Researcher: The target is ribosome maturation factor RimM, with the sequence: MQAASRVVRKEITPVVLGRIAGIFGVKGWVKVFSYTEPREAILDYENWLLKRGDAWQEITVEEGKRHGSSVIAKLANVGDRDAAAELVDFDIVVPREELPDTEEREYYWTDLEGLQVVHRNGRSLGRVAYVMATGANDVLVVEGDRECLIPFVMDRFILDVDLARGVISVDWEWD

The starting minibinder is: SKYFERFLYAKIVDRLVEKEGYEVYNLDDEQVEKIKELLREFMKERGLEVDEEVLEEIMELYPAR

Predicted structure:
Amino acid sequence: MQAASRVVRKEITPVVLGRIAGIFGVKGWVKVFSYTEPREAILDYENWLLKRGDAWQEITVEEGKRHGSSVIAKLANVGDRDAAAELVDFDIVVPREELPDTEEREYYWTDLEGLQVVHRNGRSLGRVAYVMATGANDVLVVEGDRECLIPFVMDRFILDVDLARGVISVDWEWD
Amino acid sequence: SKYFERFLYAKIVDRLVEKEGYEVYNLDDEQVEKIKELLREFMKERGLEVDEEVLEEIMELYPAR
């Protein structure tokens, strides 16, 4: 049996592009908060992976457009307001390989998974469950008493990555 | 870059909304202003500058439609 969080540790690391933040009209359109720049670039992806917790589904984007400070999209097989409402608060992600090939990483994400994360004050924050990619900096998703999101920014929030000891030292508190 | 800040602020705001017990995507004006204040405090406590343009963008999601 495979834990859903472990699926994203392989070659396919999710890249978060935005999320479904509401419904638009009665024909199944959704409001999308896009993190991309420009915001409508999220519509350049023909298929989205929708993720909320352990729930996953792939969905085809039929059309969309900028609408004010957000984006609206018509998704395949989402035909009414009730169907659209079920999708609210899902993250919109794509596989990492669909990004432009312009980023370089100092560490492989699989090397970071499972490492213990310790605050500079000595407190354990938990272990890295996975790395969430963005268009710029990555975010460590750390599982401990509570989920903690830590920006992976060397020399600012990430003080040291000790692969031999399996420890990442950080100066960041999510509390 | 605005991409990273949009993602980070959205996640911080989600947590703050949850902690205050507010209803996501149904905030009134007072609740919006309270969340902004809390995010600025969150950032200040960590020695971080706040990109007010991004904060305004994020907070457009949370009021009632």

Modeller: All structures and binding effects here are computed predictions, not measurements.

Researcher: The first design makes S1→E and E57→V. Binder S1 grazes target A136, while E57, in helix 3, forms a salt bridge with target R39. What's the binding outcome?

Modeller: A predicted reduction, so the starting sequence remains the working design. The variant has no reliable placement on the target. Losing the salt bridge may matter, but the two edits can't be separated.

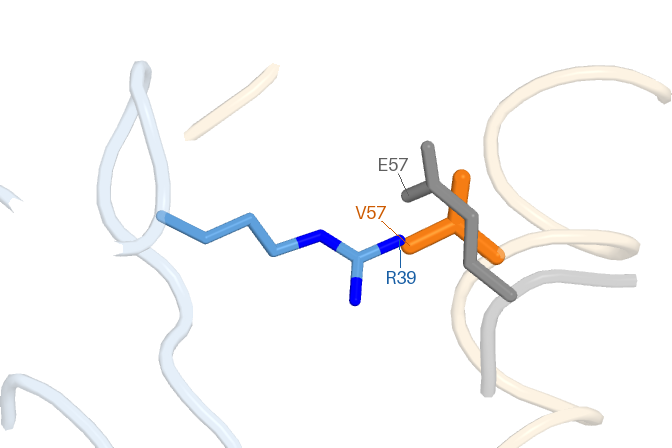
Binder edit E57→V beside target R39, with the old side chain gray, the new one orange and the target blue. Only one of the repeated predictions is pictured each time, with dashes for its possible hydrogen bonds; the description keeps to bonds found in a majority of the models.

Researcher: Binder Y3, in helix 1, hydrogen-bonds to the backbone of target V16 and rests against target L17, Y35, T36, T134 and G135. Does Y3→F improve binding, or is it a liability?

Modeller: Neither; it's predicted to be neutral, and Y3 stays. Phenylalanine keeps most of the packing without the hydrogen bond, suggesting that the hydroxyl adds little.

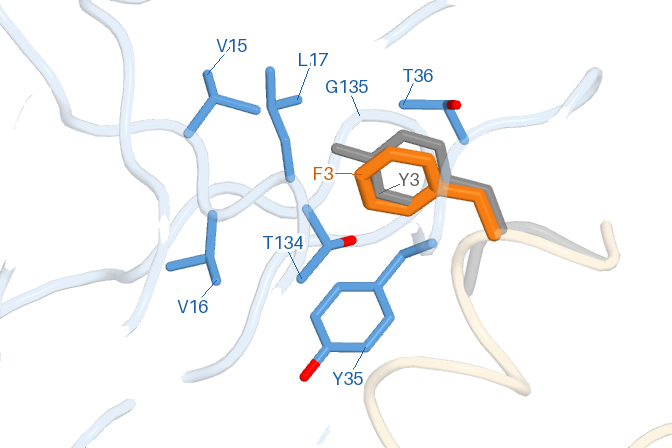
Binder edit Y3→F among target V16, L17, Y35, T36 and T134.

Researcher: Binder F4, in helix 1, touches target N137 and P151. Loop residue Y25 meets target A21 and V88 and hydrogen-bonds to target D89, and E57 pairs with target R39. Do F4→Y, Y25→M and E57→P make a better binder?

Modeller: No, a worse one by prediction, and they are dropped. The new contacts are uncertain. Methionine lacks tyrosine's hydroxyl, and proline removes a charge and can disturb a helix, but any of the three edits could be responsible.

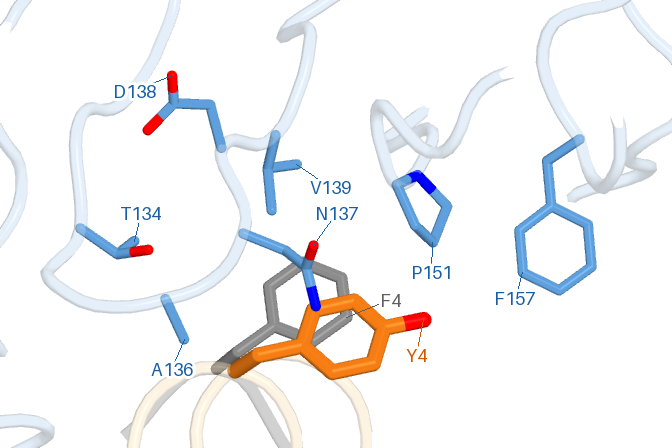
Binder edit F4→Y near target N137, V139 and P151.

Researcher: Binder R6, in helix 1, lies against target Y35 and R39, bonds to the target's T36 backbone and pairs with its E37. Binder E57 pairs with target R39, and Y62, in helix 3, brushes target R19. If built, would a design with R6→Q, E57→S and Y62→E beat the working design?

Modeller: Probably not; it's expected to fall short, with no dependable bound arrangement. Removing the binder's half of both salt bridges is a plausible cause, though no edit is isolated.

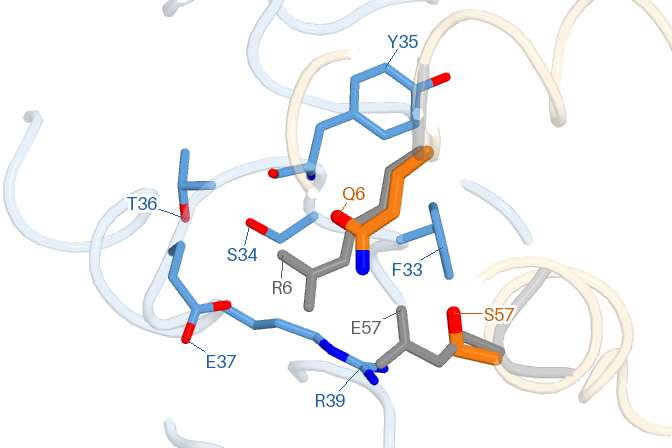
Binder edits R6→Q and E57→S, laid onto the earlier design's pose, near target Y35, T36, E37 and R39.

Researcher: Binder L61, in helix 3, sits against target F33. What's the binding outcome of L61→I?

Modeller: A predicted improvement, and I61 joins the working design. It keeps target F33 and also reaches target A21. Isoleucine is the same size as leucine but branches nearer the backbone, a shape that seems to fit this nonpolar patch better.

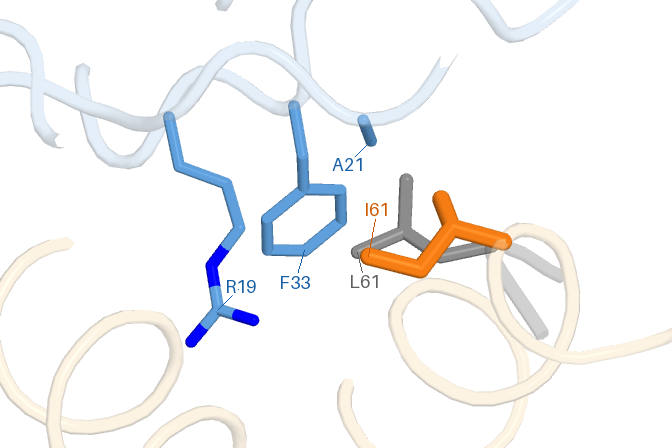
Binder edit L61→I with target R19, A21 and F33.

Researcher: Binder R6 now touches target F33 as well as its earlier partners. R15, also in helix 1, rests on target W174, near the positive target R146. Does R6→K with R15→K improve binding, or is it a liability?

Modeller: It's a predicted liability, so both arginines stay. The binder's position becomes uncertain. Lysine keeps the charge, so arginine's flat end, suited to stacking and hydrogen bonding, may matter at one or both sites.

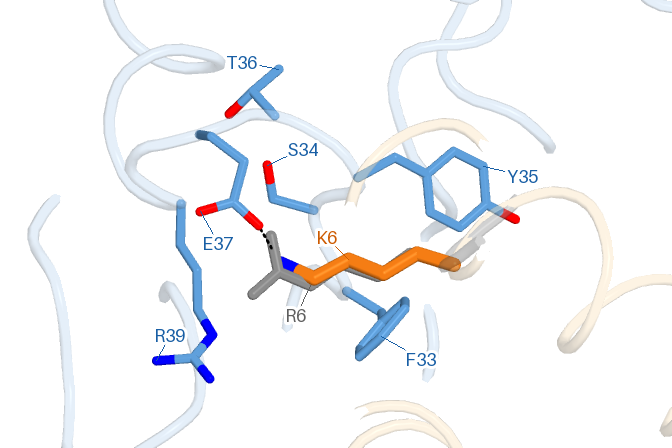
Binder edit R6→K near target F33, Y35, T36, E37 and R39.

Researcher: Binder I12, in helix 1, contacts target W174, Y62 now hydrogen-bonds to target R19, and the terminal R65 lies near the like-charged target K31. Do I12→Y, Y62→V and R65→E make a better binder?

Modeller: No, a far worse one in the predictions, and none is kept. No trustworthy pose emerges to explain it. Crowding by the larger Y12 and loss of the Y62 hydrogen bond are both possibilities.

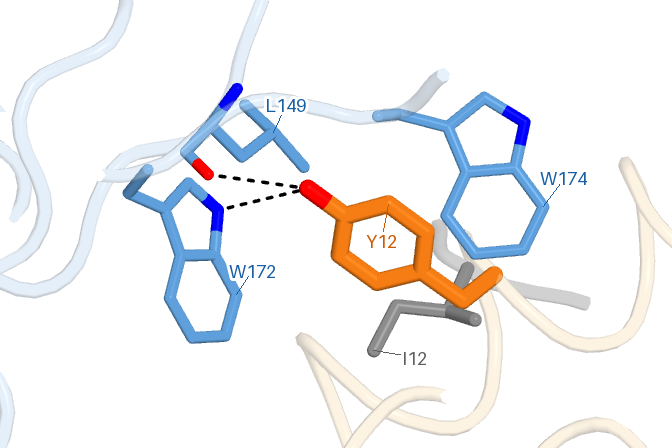
Binder edit I12→Y beside target L149, W172 and W174.

Researcher: Binder V24, in a loop, has no lasting target contact, and I58, in helix 3, touches target F33. Would a design with V24→K and I58→V beat the working design?

Modeller: Most likely, yes, by a large predicted margin, and both are carried forward. K24 forms a salt bridge with target D89, despite the positive target R19 nearby. V58 keeps target F33, while binder A10 loosens from target Y35. The new charge pair is the likeliest explanation, although V58 may contribute.

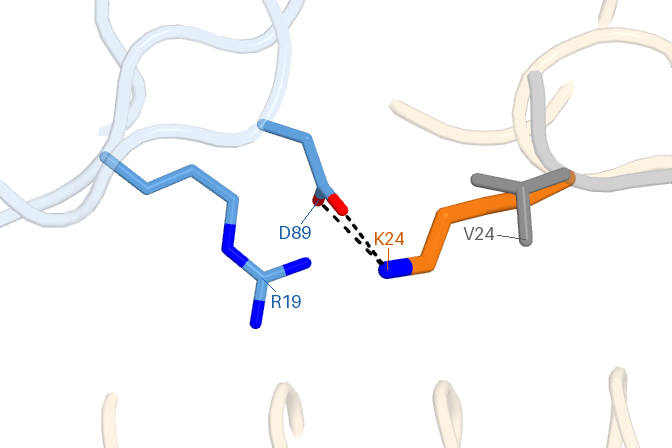
Binder edit V24→K with target R19 and D89.

Researcher: Binder Y3 still bonds to the target's V16 backbone and touches its L17, Y35, T36 and T134. What's the binding outcome of Y3→E?

Modeller: No meaningful shift is predicted, so Y3 stays. Glutamate lies along target Y35, T36 and E37 and hydrogen-bonds to that E37's backbone, apparently an even trade.

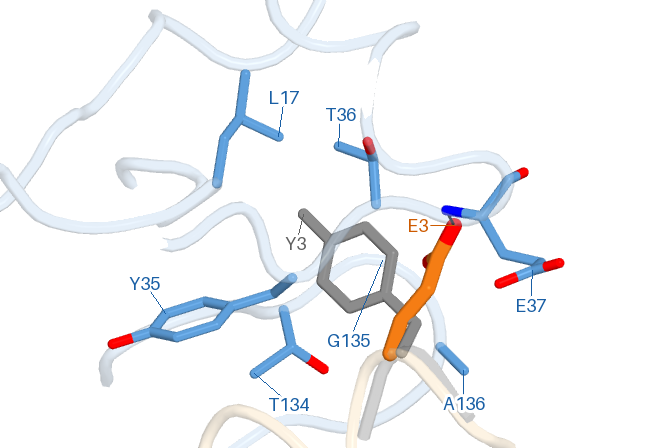
Binder edit Y3→E among target L17, Y35, T36 and E37.

Researcher: Binder E45, in helix 2, makes no consistent contact with the target. Does E45→K improve binding, or is it a liability?

Modeller: Neither; it's modelled as neutral and isn't adopted. Lysine finds no steady partner here either, which probably explains why the charge reversal makes little difference.

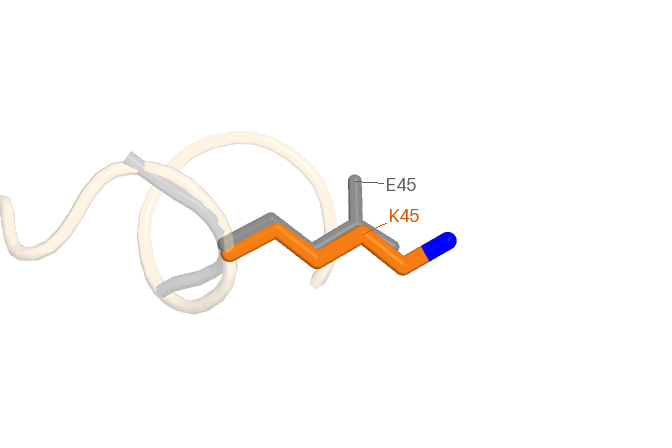
Binder edit E45→K, with no target residue close enough to be drawn.

Researcher: Binder F7, in helix 1, nestles among target V16, Y35, M132, T134 and V139. Does F7→G make a better binder?

Modeller: No, predicted binding is weaker, and F7 stays. Glycine only skims target Y35 and M132, and the binder shifts. Its R6 gains a bond to the target's S34 backbone, but Y3 loses target V16 and L17, and F4 loses target N137. The ring seems to fill a largely hydrophobic pocket and hold its neighbours in place.

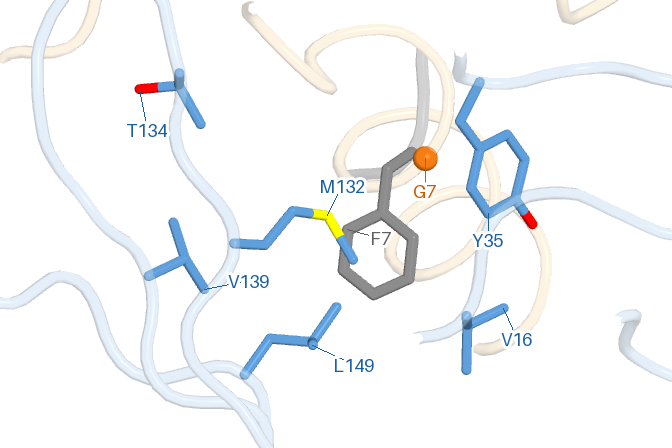
Binder edit F7→G among target V16, Y35, M132, T134 and V139.

Researcher: Binder F4 touches target N137 and P151, K24 pairs with target D89, and I61 meets target A21 and F33. Would a design with F4→D, K24→N and I61→L beat the working design?

Modeller: Probably not; it's predicted to fall far short, and its placement is unresolved. It replaces a ring with an acid, removes a salt-bridging charge and undoes the favorable isoleucine, so several losses may add up.

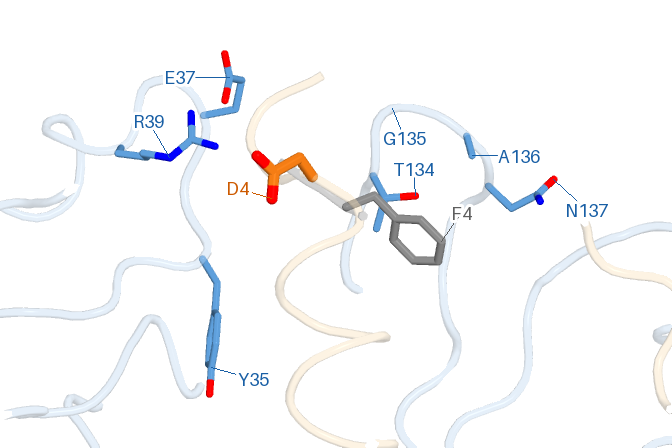
Binder edit F4→D with target Y35, E37, T134 and N137.

Researcher: In helix 1, binder Y3 bonds to the target's V16 backbone, and A10 lightly brushes target R19, F33 and Y35. Binder R15 now pairs with target D175, near target R146. What's the binding outcome of Y3→E, A10→V and R15→F?

Modeller: A computed improvement, and all three enter the working design. E3 bonds to the target's E37 backbone, V10 fits against target F33 and Y35, and F15 lies on target W174. Binder Y62 loses its bond to target R19. Since Y3→E alone is neutral, the gain plausibly comes from nonpolar packing by V10, F15 or both.

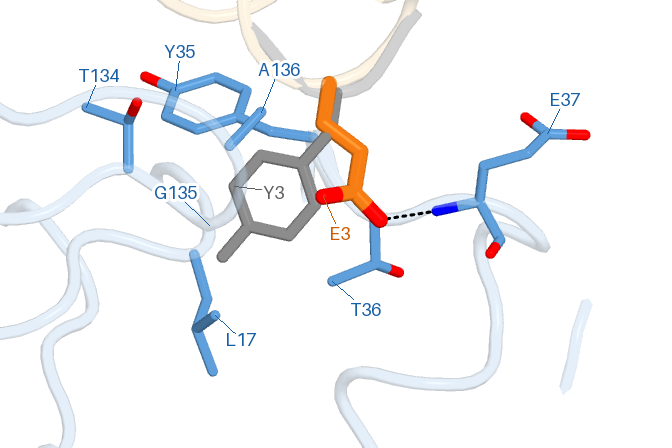
Binder edit Y3→E near target Y35, T36, E37 and T134.

Researcher: Binder L48, in the loop after helix 2, currently leans on target F157. Does L48→Y improve binding, or is it a liability?

Modeller: It improves predicted binding and is carried forward. Y48 spans target F157 and W172, while binder F7 gains target L149 and F15 gains target R146. Covering both aromatic residues probably helps.

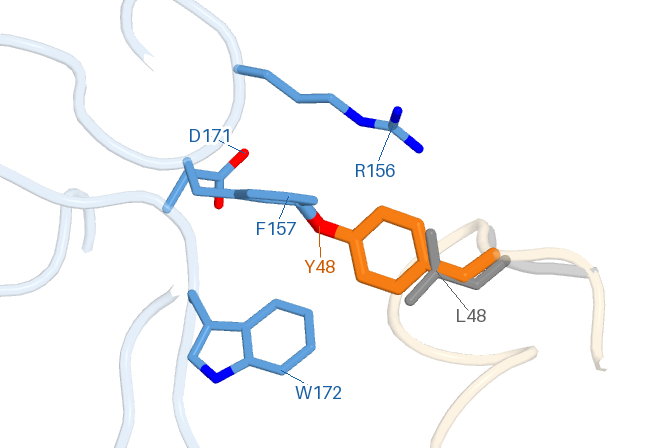
Binder edit L48→Y beside target F157 and W172.

Researcher: Binder F7 now contacts target V16, Y35, T134, V139 and L149, and loop residue G47 just reaches target R156. Do F7→V and G47→W make a better binder?

Modeller: No, a much worse one as modelled, and both are dropped. V7 keeps only target Y35 and T134, W47 still only grazes target R156, and binder F4, R6 and F15 lose contacts. An underfilled pocket would agree with F7→G, though replacing a flexible loop glycine may also hurt.

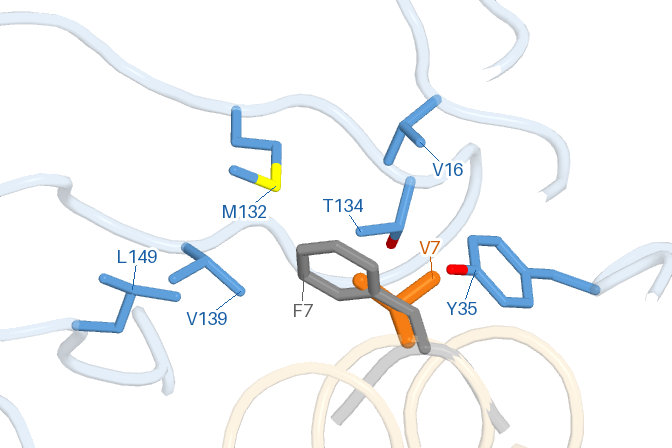
Binder edit F7→V among target V16, Y35, T134, V139 and L149.

Researcher: Binder E3 lies along target Y35, T36 and E37, bonding to the last one's backbone. If built, would the E3→N design beat the working design?

Modeller: Probably not; it's expected to bind less well. Asparagine keeps the hydrogen bond but no longer packs against target E37. It may be too short, since tyrosine, phenylalanine and glutamate all reach further, but the contacts offer only a thin explanation.

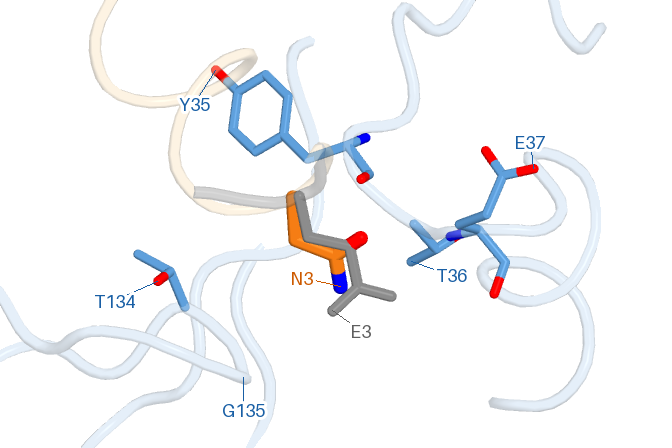
Binder edit E3→N with target Y35, T36 and E37.

Researcher: Binder E41 and E45, in helix 2, have no steady target partners, and Y48 covers target F157 and W172. What's the binding outcome of E41→K, E45→K and Y48→L?

Modeller: An improvement in predicted binding, and all three are kept. K45 forms a salt bridge with target D175, K41 has no steady partner, and L48 touches both aromatics. Binder F15 and K19 also gain target D175, and F42 gains target W172, while F4, F7 and F15 give up some packing elsewhere. A more positive helix may suit the target's acidic tail, but E45→K alone is neutral in an earlier design, so no single edit earns the credit.

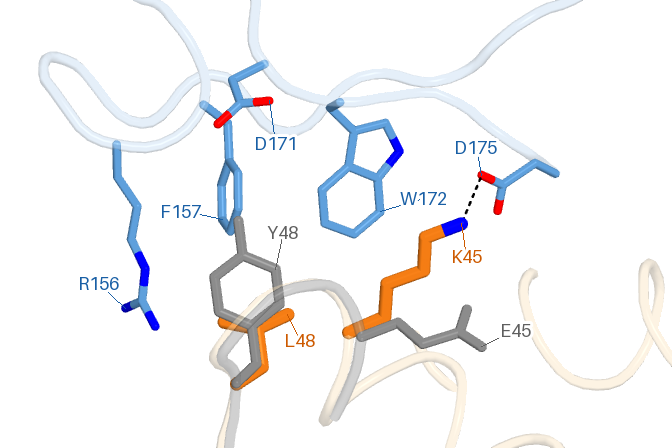
Binder edits Y48→L and E45→K with target F157, W172 and D175.

Researcher: With binder L48 now against target F157 and W172, does L48→Q improve binding, or is it a liability?

Modeller: It's a liability in the predictions, so L48 stays. Glutamine keeps target F157 but loses target W172, and binder F15 and K19 let go of target D175. A polar amide probably suits this aromatic surface less than leucine or a tyrosine ring does.

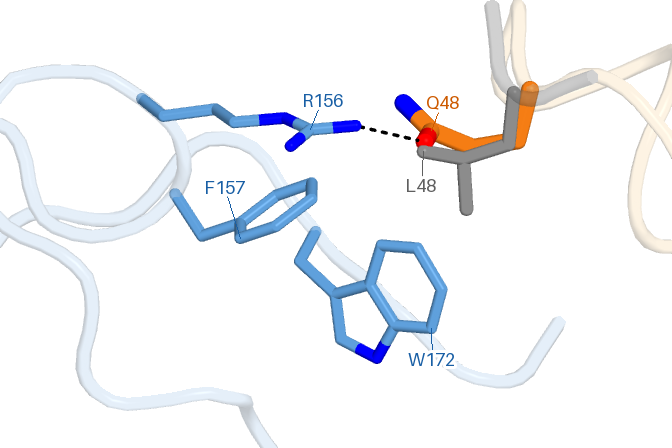
Binder edit L48→Q near target R156, F157 and W172.

Researcher: Binder F4 now rests against target T134, N137 and P151. Does F4→Y alone make a better binder?

Modeller: No, a worse one by prediction, and F4 stays. Y4 loses target P151. Binder L8 also loses target W172, and F15 and K19 lose target D175, although F7 and F15 regain some packing. The added hydroxyl may fit poorly and nudge helix 1.

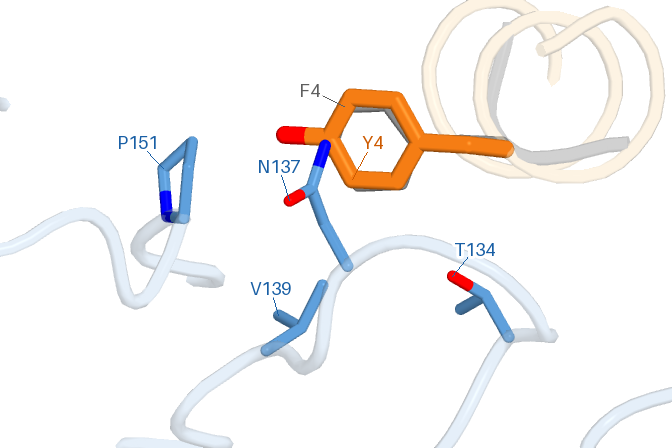
Binder edit F4→Y among target T134, N137, V139 and P151.

Researcher: Which design is best overall?

Modeller: The working design, carrying Y3→E, A10→V, R15→F, V24→K, E41→K, E45→K, I58→V and L61→I. It is predicted to bind far better than the start, with a confidently modelled interface. Its sequence is: SKEFERFLYVKIVDFLVEKEGYEKYNLDDEQVEKIKELLRKFMKKRGLEVDEEVLEEVMEIYPAR

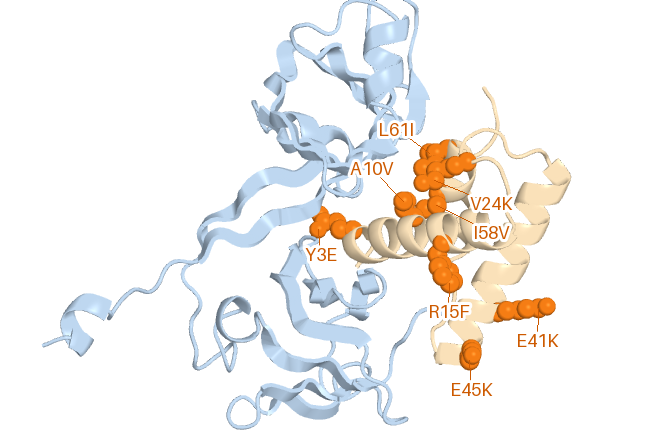
The whole final complex, with the target pale blue, the binder pale orange and side chains that differ from the start as orange spheres.

Researcher: What does this target want from a binder?

Modeller: The predictions favor closely fitted nonpolar packing, led by helix 1. Binder position 7 wants a large ring among target V16, Y35, T134 and V139, and position 4 prefers phenylalanine to tyrosine beside target P151. Beyond that helix, they favor isoleucine at 61 against target A21 and F33, and leucine or tyrosine at 48 across target F157 and W172. Binder V10 on target F33 and Y35, and F15 on target W174, fit the pattern, though neither is assessed alone.

Around that packing, the favored designs match charges: binder R6 with target E37, K24 with target D89, K45 with target D175, and E57 with target R39. Support for these comes from grouped edits. Binder K11 and D14 pair with target D91 and R19 but are never varied. Binder position 3 is tolerant, accepting tyrosine, phenylalanine or glutamate.

The predictions argue against shrinking binder F7, adding a hydroxyl to F4, or placing asparagine at 3 or glutamine at 48. Less directly, they discourage replacing binder R6 or E57, since every design that does so is predicted to bind worse.